Fitting a nanobody to the helical face of an HPr protein

A protein surface that mixes charged and oily side chains poses a chemical problem. A binder must cover the nonpolar patches while offering a polar partner to any charge it takes out of water. Here that surface is a largely helical face of an HPr family phosphocarrier protein from a Betaproteobacteria bacterium, and the binder is a nanobody. All structures and outcomes below are computed, so read every effect on binding as a prediction.

Target sequence: MQTRLIELTNRLGLHARACAKIVRVASQFRCNISLVWNGRCASASSIMAVMLLAASVGATIRVETSGPDEAEAMTAMVELIAGQFGEDR

Starting nanobody: QVKLQESGGGLVQPGESLTLSCAVSVRLTIGIELGWYRQAPGKQREMVASILSFGDTKYLDSVKGRFTVSRDNTKNTVKLQMNSLKPEDTAIYYCNAVRYRDPSKDEYWGQGTQVTVSS

A model of the two together, with the target as the first chain:
């Protein structure tokens, strides 16, 4: 199991398009991927769960990966979030 | 270490096209973001285009619709297709890579290739 704290730096935070990208990228791995913020835990397999986190810019999200490809999945989540979901700020 | 080698620059007329290519010395795996920056004389370096390992792209507003970034992970290359070139696109173009190695990231730069669009 791997755990990382990652700050959201894109202007809109976990808006619909960002959440869709999280779910799409997460679907390529066999491990469980969770996002935790403000006492809420969301599976990265559910766009509704991730959106309901309602995390805005500046939020520090805890990412958890657990399973056979947990290291690769963590790298992918770090790239996506730190790369601001490939969006203009 | 990651080494980047640009090619494809040159002198062109306004409205013409160029394709820049960048050879990357490592396998293009998850966690490697690739991109193109440019620097005109007397100006600061600016991001032109970037592409994440899962294909998401970002562009400078003034090049949207004219430039296309792409990556070929099997050939370890990133390309910039530049169409409808204008004199204001004249700059040294640099290939860039960001490797996310959690908790750190490393950034790498090529030496640059000159693109000149005659006025």

Numbering runs sequentially along each chain, not by an antibody scheme. Substitutions are always in the binder, and target residues are marked as such. Each design is built from and compared with the working design, the best one so far.

Problem: How would G31->V in CDR1 and D56->M in CDR2 change engagement with the target?

Solution: Predicted engagement weakens greatly, and both are dropped. The backbone of G31 hydrogen bonds to target E79, while D56 forms salt bridges with target K21 and R24. The variant cannot be placed reliably. Valine may crowd the backbone contact and methionine cannot pair with a charge, but their effects are not separable.

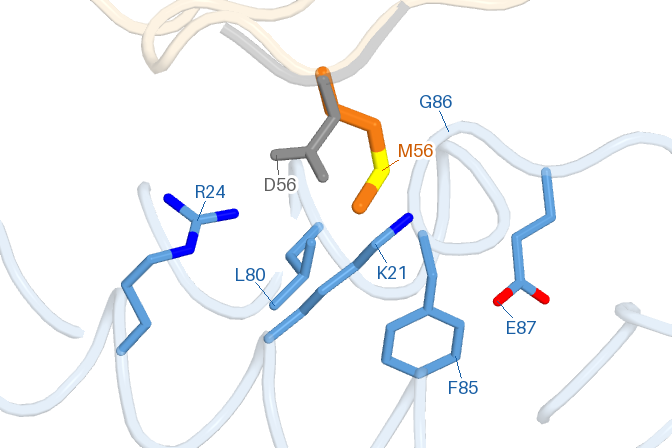
D56->M laid onto the earlier pose near target K21 and R24, with the old side chain gray, the new one orange and target residues blue. These views use one predicted model apiece and draw its polar contacts as dashes; the discussion ignores those that don't recur across predictions.

Problem: Can you tell whether I30->Q with G31->H, both in CDR1, damages the interface?

Solution: Yes, predicted binding suffers badly, and neither is kept. I30 rests against target F29, T75 and A76, and G31 holds target E79. Afterward no dependable pose emerges. A polar amide may suit that largely nonpolar patch poorly, or histidine may lack room.

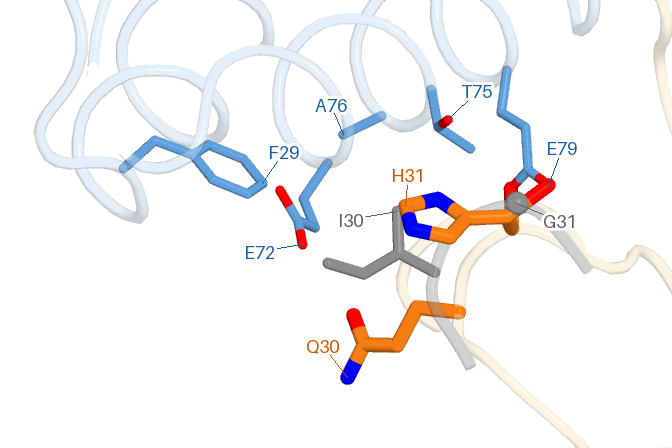
I30->Q and G31->H with target F29, T75, A76 and E79.

Problem: Would Y59->E in CDR2 count as an affinity-maturing change?

Solution: No, predicted affinity stays about flat, so Y59 remains. The tyrosine only grazes target D88, and glutamate makes no lasting contact. Framework K64 also loses its salt bridge to target D88, which suggests that this pairing contributes little.

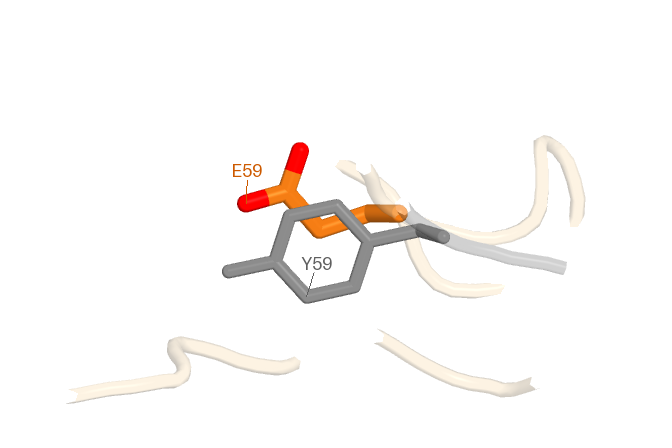
Y59->E, with no target residue near enough to draw.

Problem: What would R101->S and P103->T in CDR3 do to engagement?

Solution: Predicted engagement strengthens, and both enter the working design. Neither position touches the target consistently before or after, so contacts do not explain the gain. Replacing a charge and a rigid proline might let the loop settle differently, but neither substitution can be credited alone.

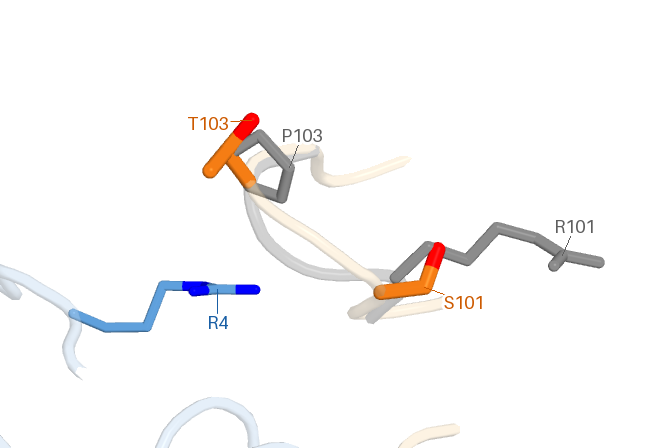
R101->S and P103->T near target R4.

Problem: Do S53->D and D56->Y in CDR2 harm the interface?

Solution: Yes, binding is expected to suffer severely, and the pair is discarded. S53 hydrogen bonds to target E79 through both backbone and side chain, and D56 pairs with target K21 and R24. The modeled complex becomes uncertain. Aspartate at 53 would face a like charge, while tyrosine at 56 gives up the salt bridges, so either could be responsible.

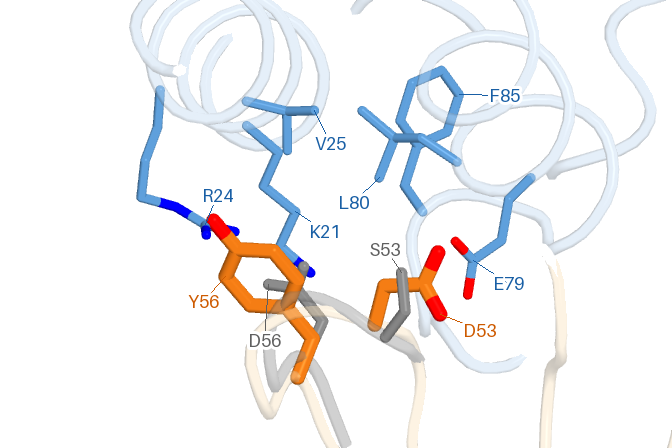
S53->D and D56->Y laid onto the earlier pose, with target K21, R24 and E79.

Problem: Would Y100->R in CDR3 mature affinity?

Solution: No, predicted affinity erodes sharply, and Y100 stays. The tyrosine lies across target V78, E79 and A82. Arginine still reaches target V78 and A82 but loses target E79, forming no salt bridge despite the opposite charge. A broad ring seems to cover this stretch of helix better than a flexible, charged chain.

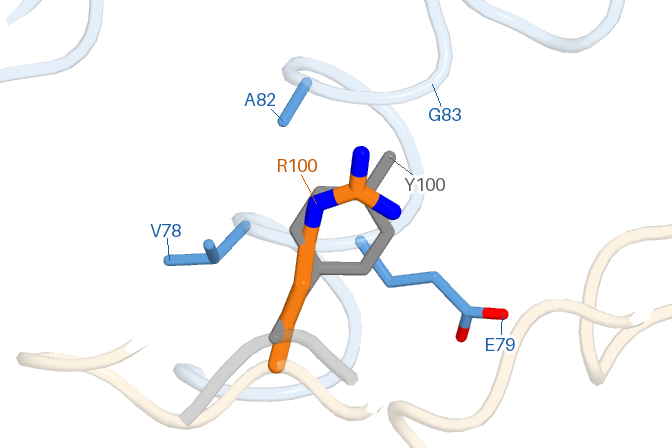
Y100->R beside target V78, E79 and A82.

Problem: How would F54->I in CDR2 alter engagement?

Solution: Predicted engagement weakens greatly, so the substitution is set aside. F54 touches target V25, Q28, F29 and A76, whereas isoleucine reaches only target V25. Elsewhere, L52 loses target L80 and Y100 loses target V78. K58 gains a salt bridge to target D88 and D61 no longer sits near that like charge, apparently without making up the loss. The wider loosening suggests a shift in how the binder sits.

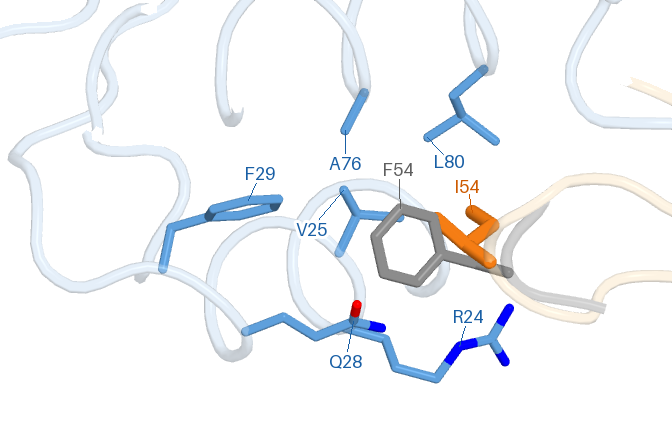
F54->I among target V25, Q28, F29 and A76.

Problem: Can you tell whether K58->S in CDR2 damages the interface?

Solution: No, it is predicted to benefit binding, and it joins the working design. Lysine leans against target G86 and E87 in a loop. Serine hydrogen bonds to the backbone of target G86 and touches target G86 and R89.

The changes spread. E33 gains a salt bridge to target R89, framework M47 meets the same arginine, and F54 gains a backbone hydrogen bond with target R24. D61 also ceases to lie near the like charge of target D88. Removing a long, positive side chain plausibly lets target R89 approach the binder.

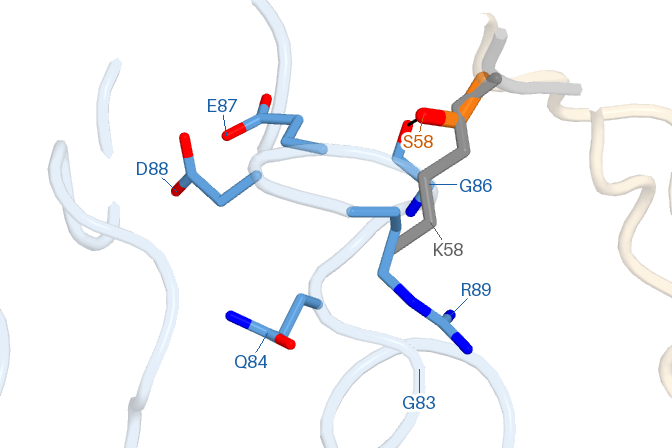
K58->S beside target G86, E87, D88 and R89.

Problem: Would Y100->L in CDR3 be considered affinity-maturing?

Solution: No, predicted affinity falls steeply, and tyrosine is retained. Y100 now covers target E79 and A82, while the leucine variant finds no trustworthy placement. Taken with the arginine result, this suggests that neither length nor oiliness replaces the tyrosine's flat ring and hydroxyl.

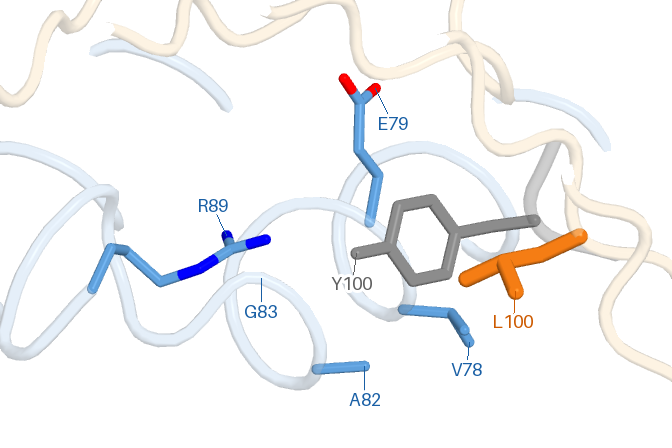
Y100->L laid onto the earlier pose near target V78, E79 and A82.

Problem: How would I32->R in CDR1 and F54->W in CDR2 affect engagement?

Solution: Predicted engagement drops a long way, and neither is carried forward. I32 only brushes target E79. F54 contacts target V25, Q28, F29 and A76, with its backbone bonded to target R24. The variant has no well-defined pose. Both replacements are larger, so crowding is plausible, though its source is unresolved.

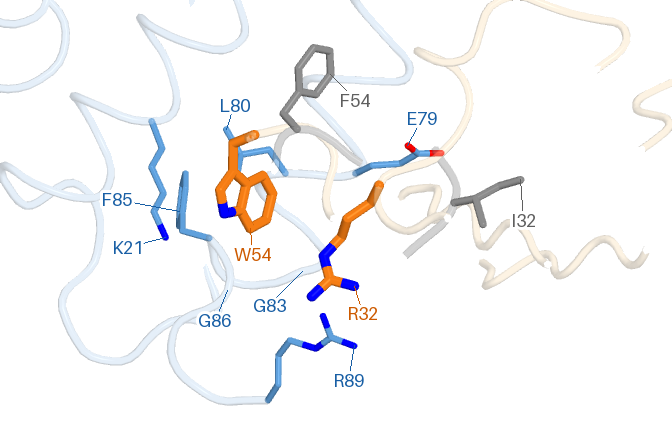
I32->R and F54->W with target K21, E79, L80 and R89.

Problem: Does D102->P in CDR3 hurt the interface?

Solution: No, predicted binding roughly holds, and the working design keeps D102. The salt bridge to target R4 gives way to a backbone hydrogen bond with that residue and contact with target M74. S58 gains a hydrogen bond to the backbone of target E87, while I30 loses target T75. This even trade suggests that position 102 does not need a negative charge.

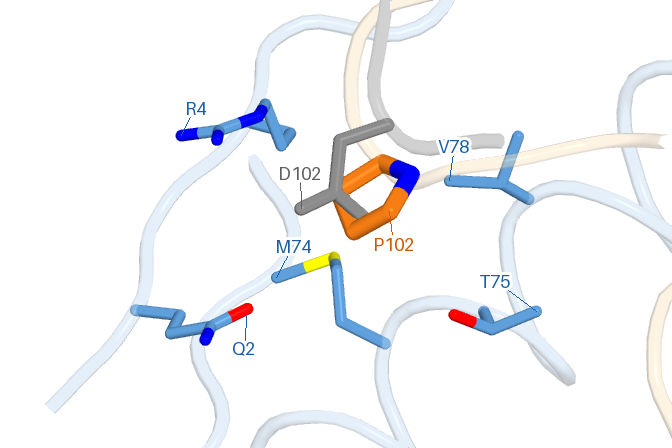
D102->P near target R4 and M74.

Problem: Would F54->V in CDR2 with D102->W in CDR3 mature affinity?

Solution: Yes, predicted affinity improves, and both enter the working design. Valine keeps target V25, Q28 and F29 but gives up target A76 and the backbone bond to target R24. Tryptophan trades the salt bridge for contact with target Q2 and R4 and a backbone hydrogen bond to the latter. I30 also reaches target E72, E33 meets target E79, and framework Y37 hydrogen bonds to target R89, while D56 lies less snugly against target K21.

The broad indole may cover the target's strand well, but neither substitution is tested alone. Position 54 evidently can do without a ring in this setting. The contacts do not reveal why valine retains partners that isoleucine loses.

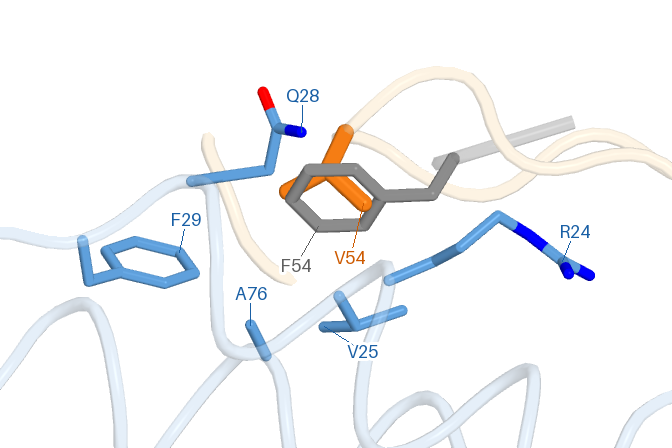
F54->V among target V25, Q28, F29 and A76.

Problem: What would S58->T in CDR2 and K105->R in CDR3 do to engagement?

Solution: Predicted engagement is about unchanged, and neither is adopted. S58 now hydrogen bonds to target K21 and touches target G86, and threonine does the same, presumably because it keeps the hydroxyl. K105 only skims target A82, and arginine makes no persistent contact.

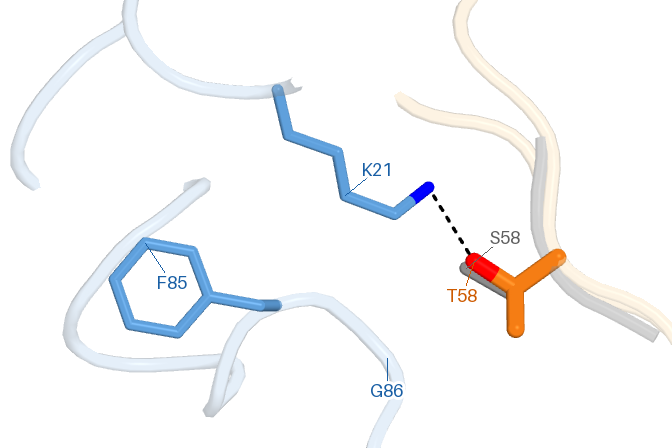
S58->T with target K21, F85 and G86.

Problem: Can you tell whether G31->S in CDR1 with T57->M in CDR2 damages the interface?

Solution: Yes, predicted binding suffers heavily, and both are dropped. The backbones of G31 and T57 hydrogen bond to target E79 and K21 respectively, and the variant cannot be positioned with confidence. Side chains can disturb such bonds by changing loop shape. Every replacement of G31 fares badly, hinting at a need for glycine, but each comes with another substitution.

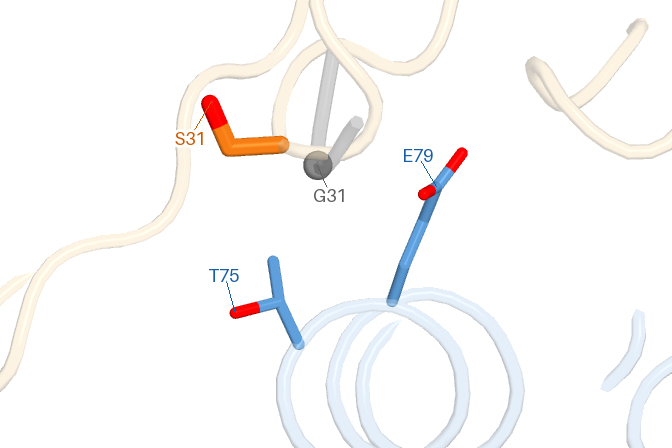
G31->S laid onto the earlier pose near target T75 and E79.

Problem: Would E33->L in CDR1 and L52->G in CDR2 count as affinity-maturing?

Solution: No, predicted affinity erodes greatly, and the working design stands. E33 touches target E79 and pairs with target R89, while L52 rests against target E79 and L80. No reliable complex results. Losing the charge, losing the nonpolar bulk, or both could account for this.

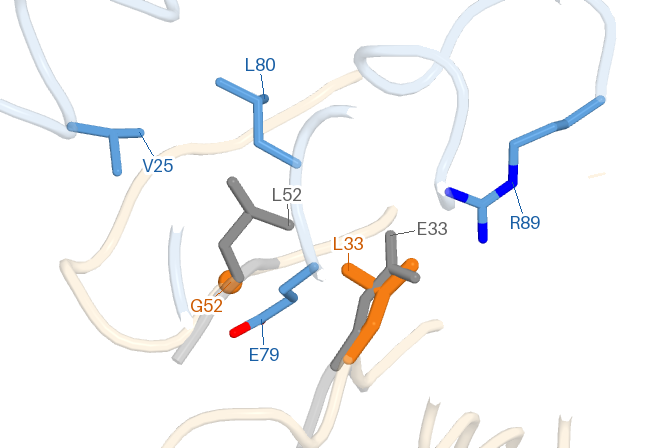
E33->L and L52->G laid onto the earlier pose, with target E79, L80 and R89.

Problem: How would S53->D with D56->S in CDR2 change engagement?

Solution: Predicted engagement weakens greatly, and neither is kept. S53 bonds to target E79 and D56 to target K21 and R24, but the variant's placement is uncertain. Even a small polar residue at 56 does not rescue the combination. Repulsion at 53 and lost salt bridges at 56 both remain possible causes.

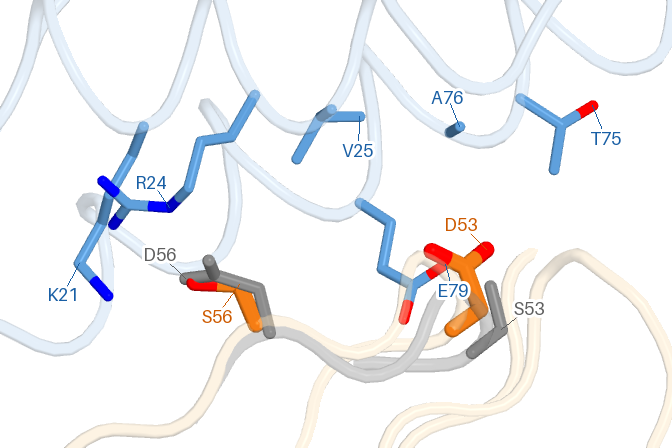
S53->D and D56->S laid onto the earlier pose, with target K21, R24 and E79.

Problem: Does S53->Y in CDR2 harm the interface?

Solution: Yes, predicted binding suffers badly, so S53 stays. Tyrosine keeps the backbone hydrogen bond to target E79 but loses the side-chain one, and E33 also loses contact with that glutamate. New contacts from V54 to target Q28, D56 to target K21 and S58 to target F85 do not compensate. This lone substitution suggests that the hydroxyl must sit close to the backbone to reach target E79.

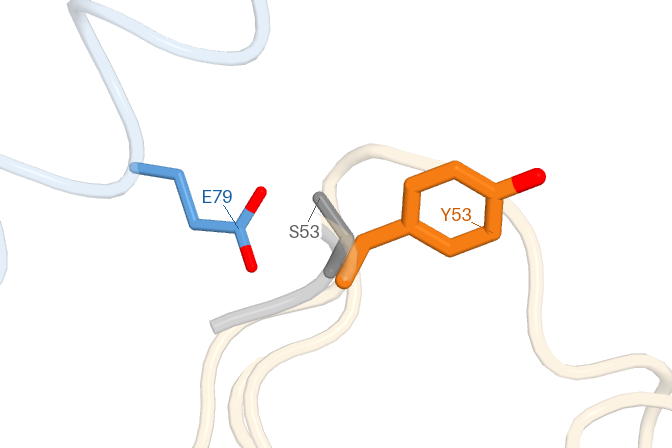
S53->Y beside target E79.

The best design overall carries F54->V, K58->S, R101->S, P103->T and D102->W. It is predicted to bind far better than the starting nanobody, and its interface is modeled with confidence.

Final nanobody: QVKLQESGGGLVQPGESLTLSCAVSVRLTIGIELGWYRQAPGKQREMVASILSVGDTSYLDSVKGRFTVSRDNTKNTVKLQMNSLKPEDTAIYYCNAVRYSWTSKDEYWGQGTQVTVSS

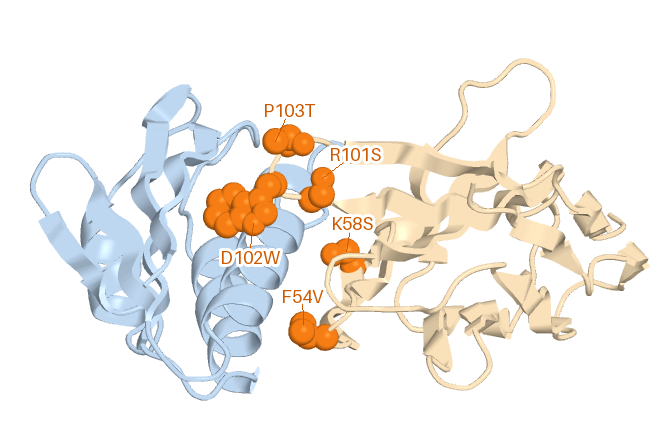
The final complex, with the target pale blue, the binder pale orange and side chains that differ from the start shown as orange spheres.

The predictions favor a binder organized around target E79, with backbone hydrogen bonds from G31 and S53, a short hydroxyl side chain at 53, and cover from L52 and Y100. Nonpolar side chains at 30 and 54 meet the patch around target F29, although the fit at 54 depends on more than size. Acidic D56 pairs with target K21 and R24, and acidic E33 with target R89. Position 58 favors a small hydroxyl residue over lysine, and tryptophan at 102, alongside valine at 54, extends the interface to target Q2 and R4.

The predictions argue against arginine or leucine at 100, tyrosine at 53 and isoleucine at 54. With less certainty, because the evidence comes from paired substitutions, they also discourage adding a side chain at 31, placing an acid at 53, stripping nonpolar bulk from 30 or 52, and removing the negative charge at 33 or 56.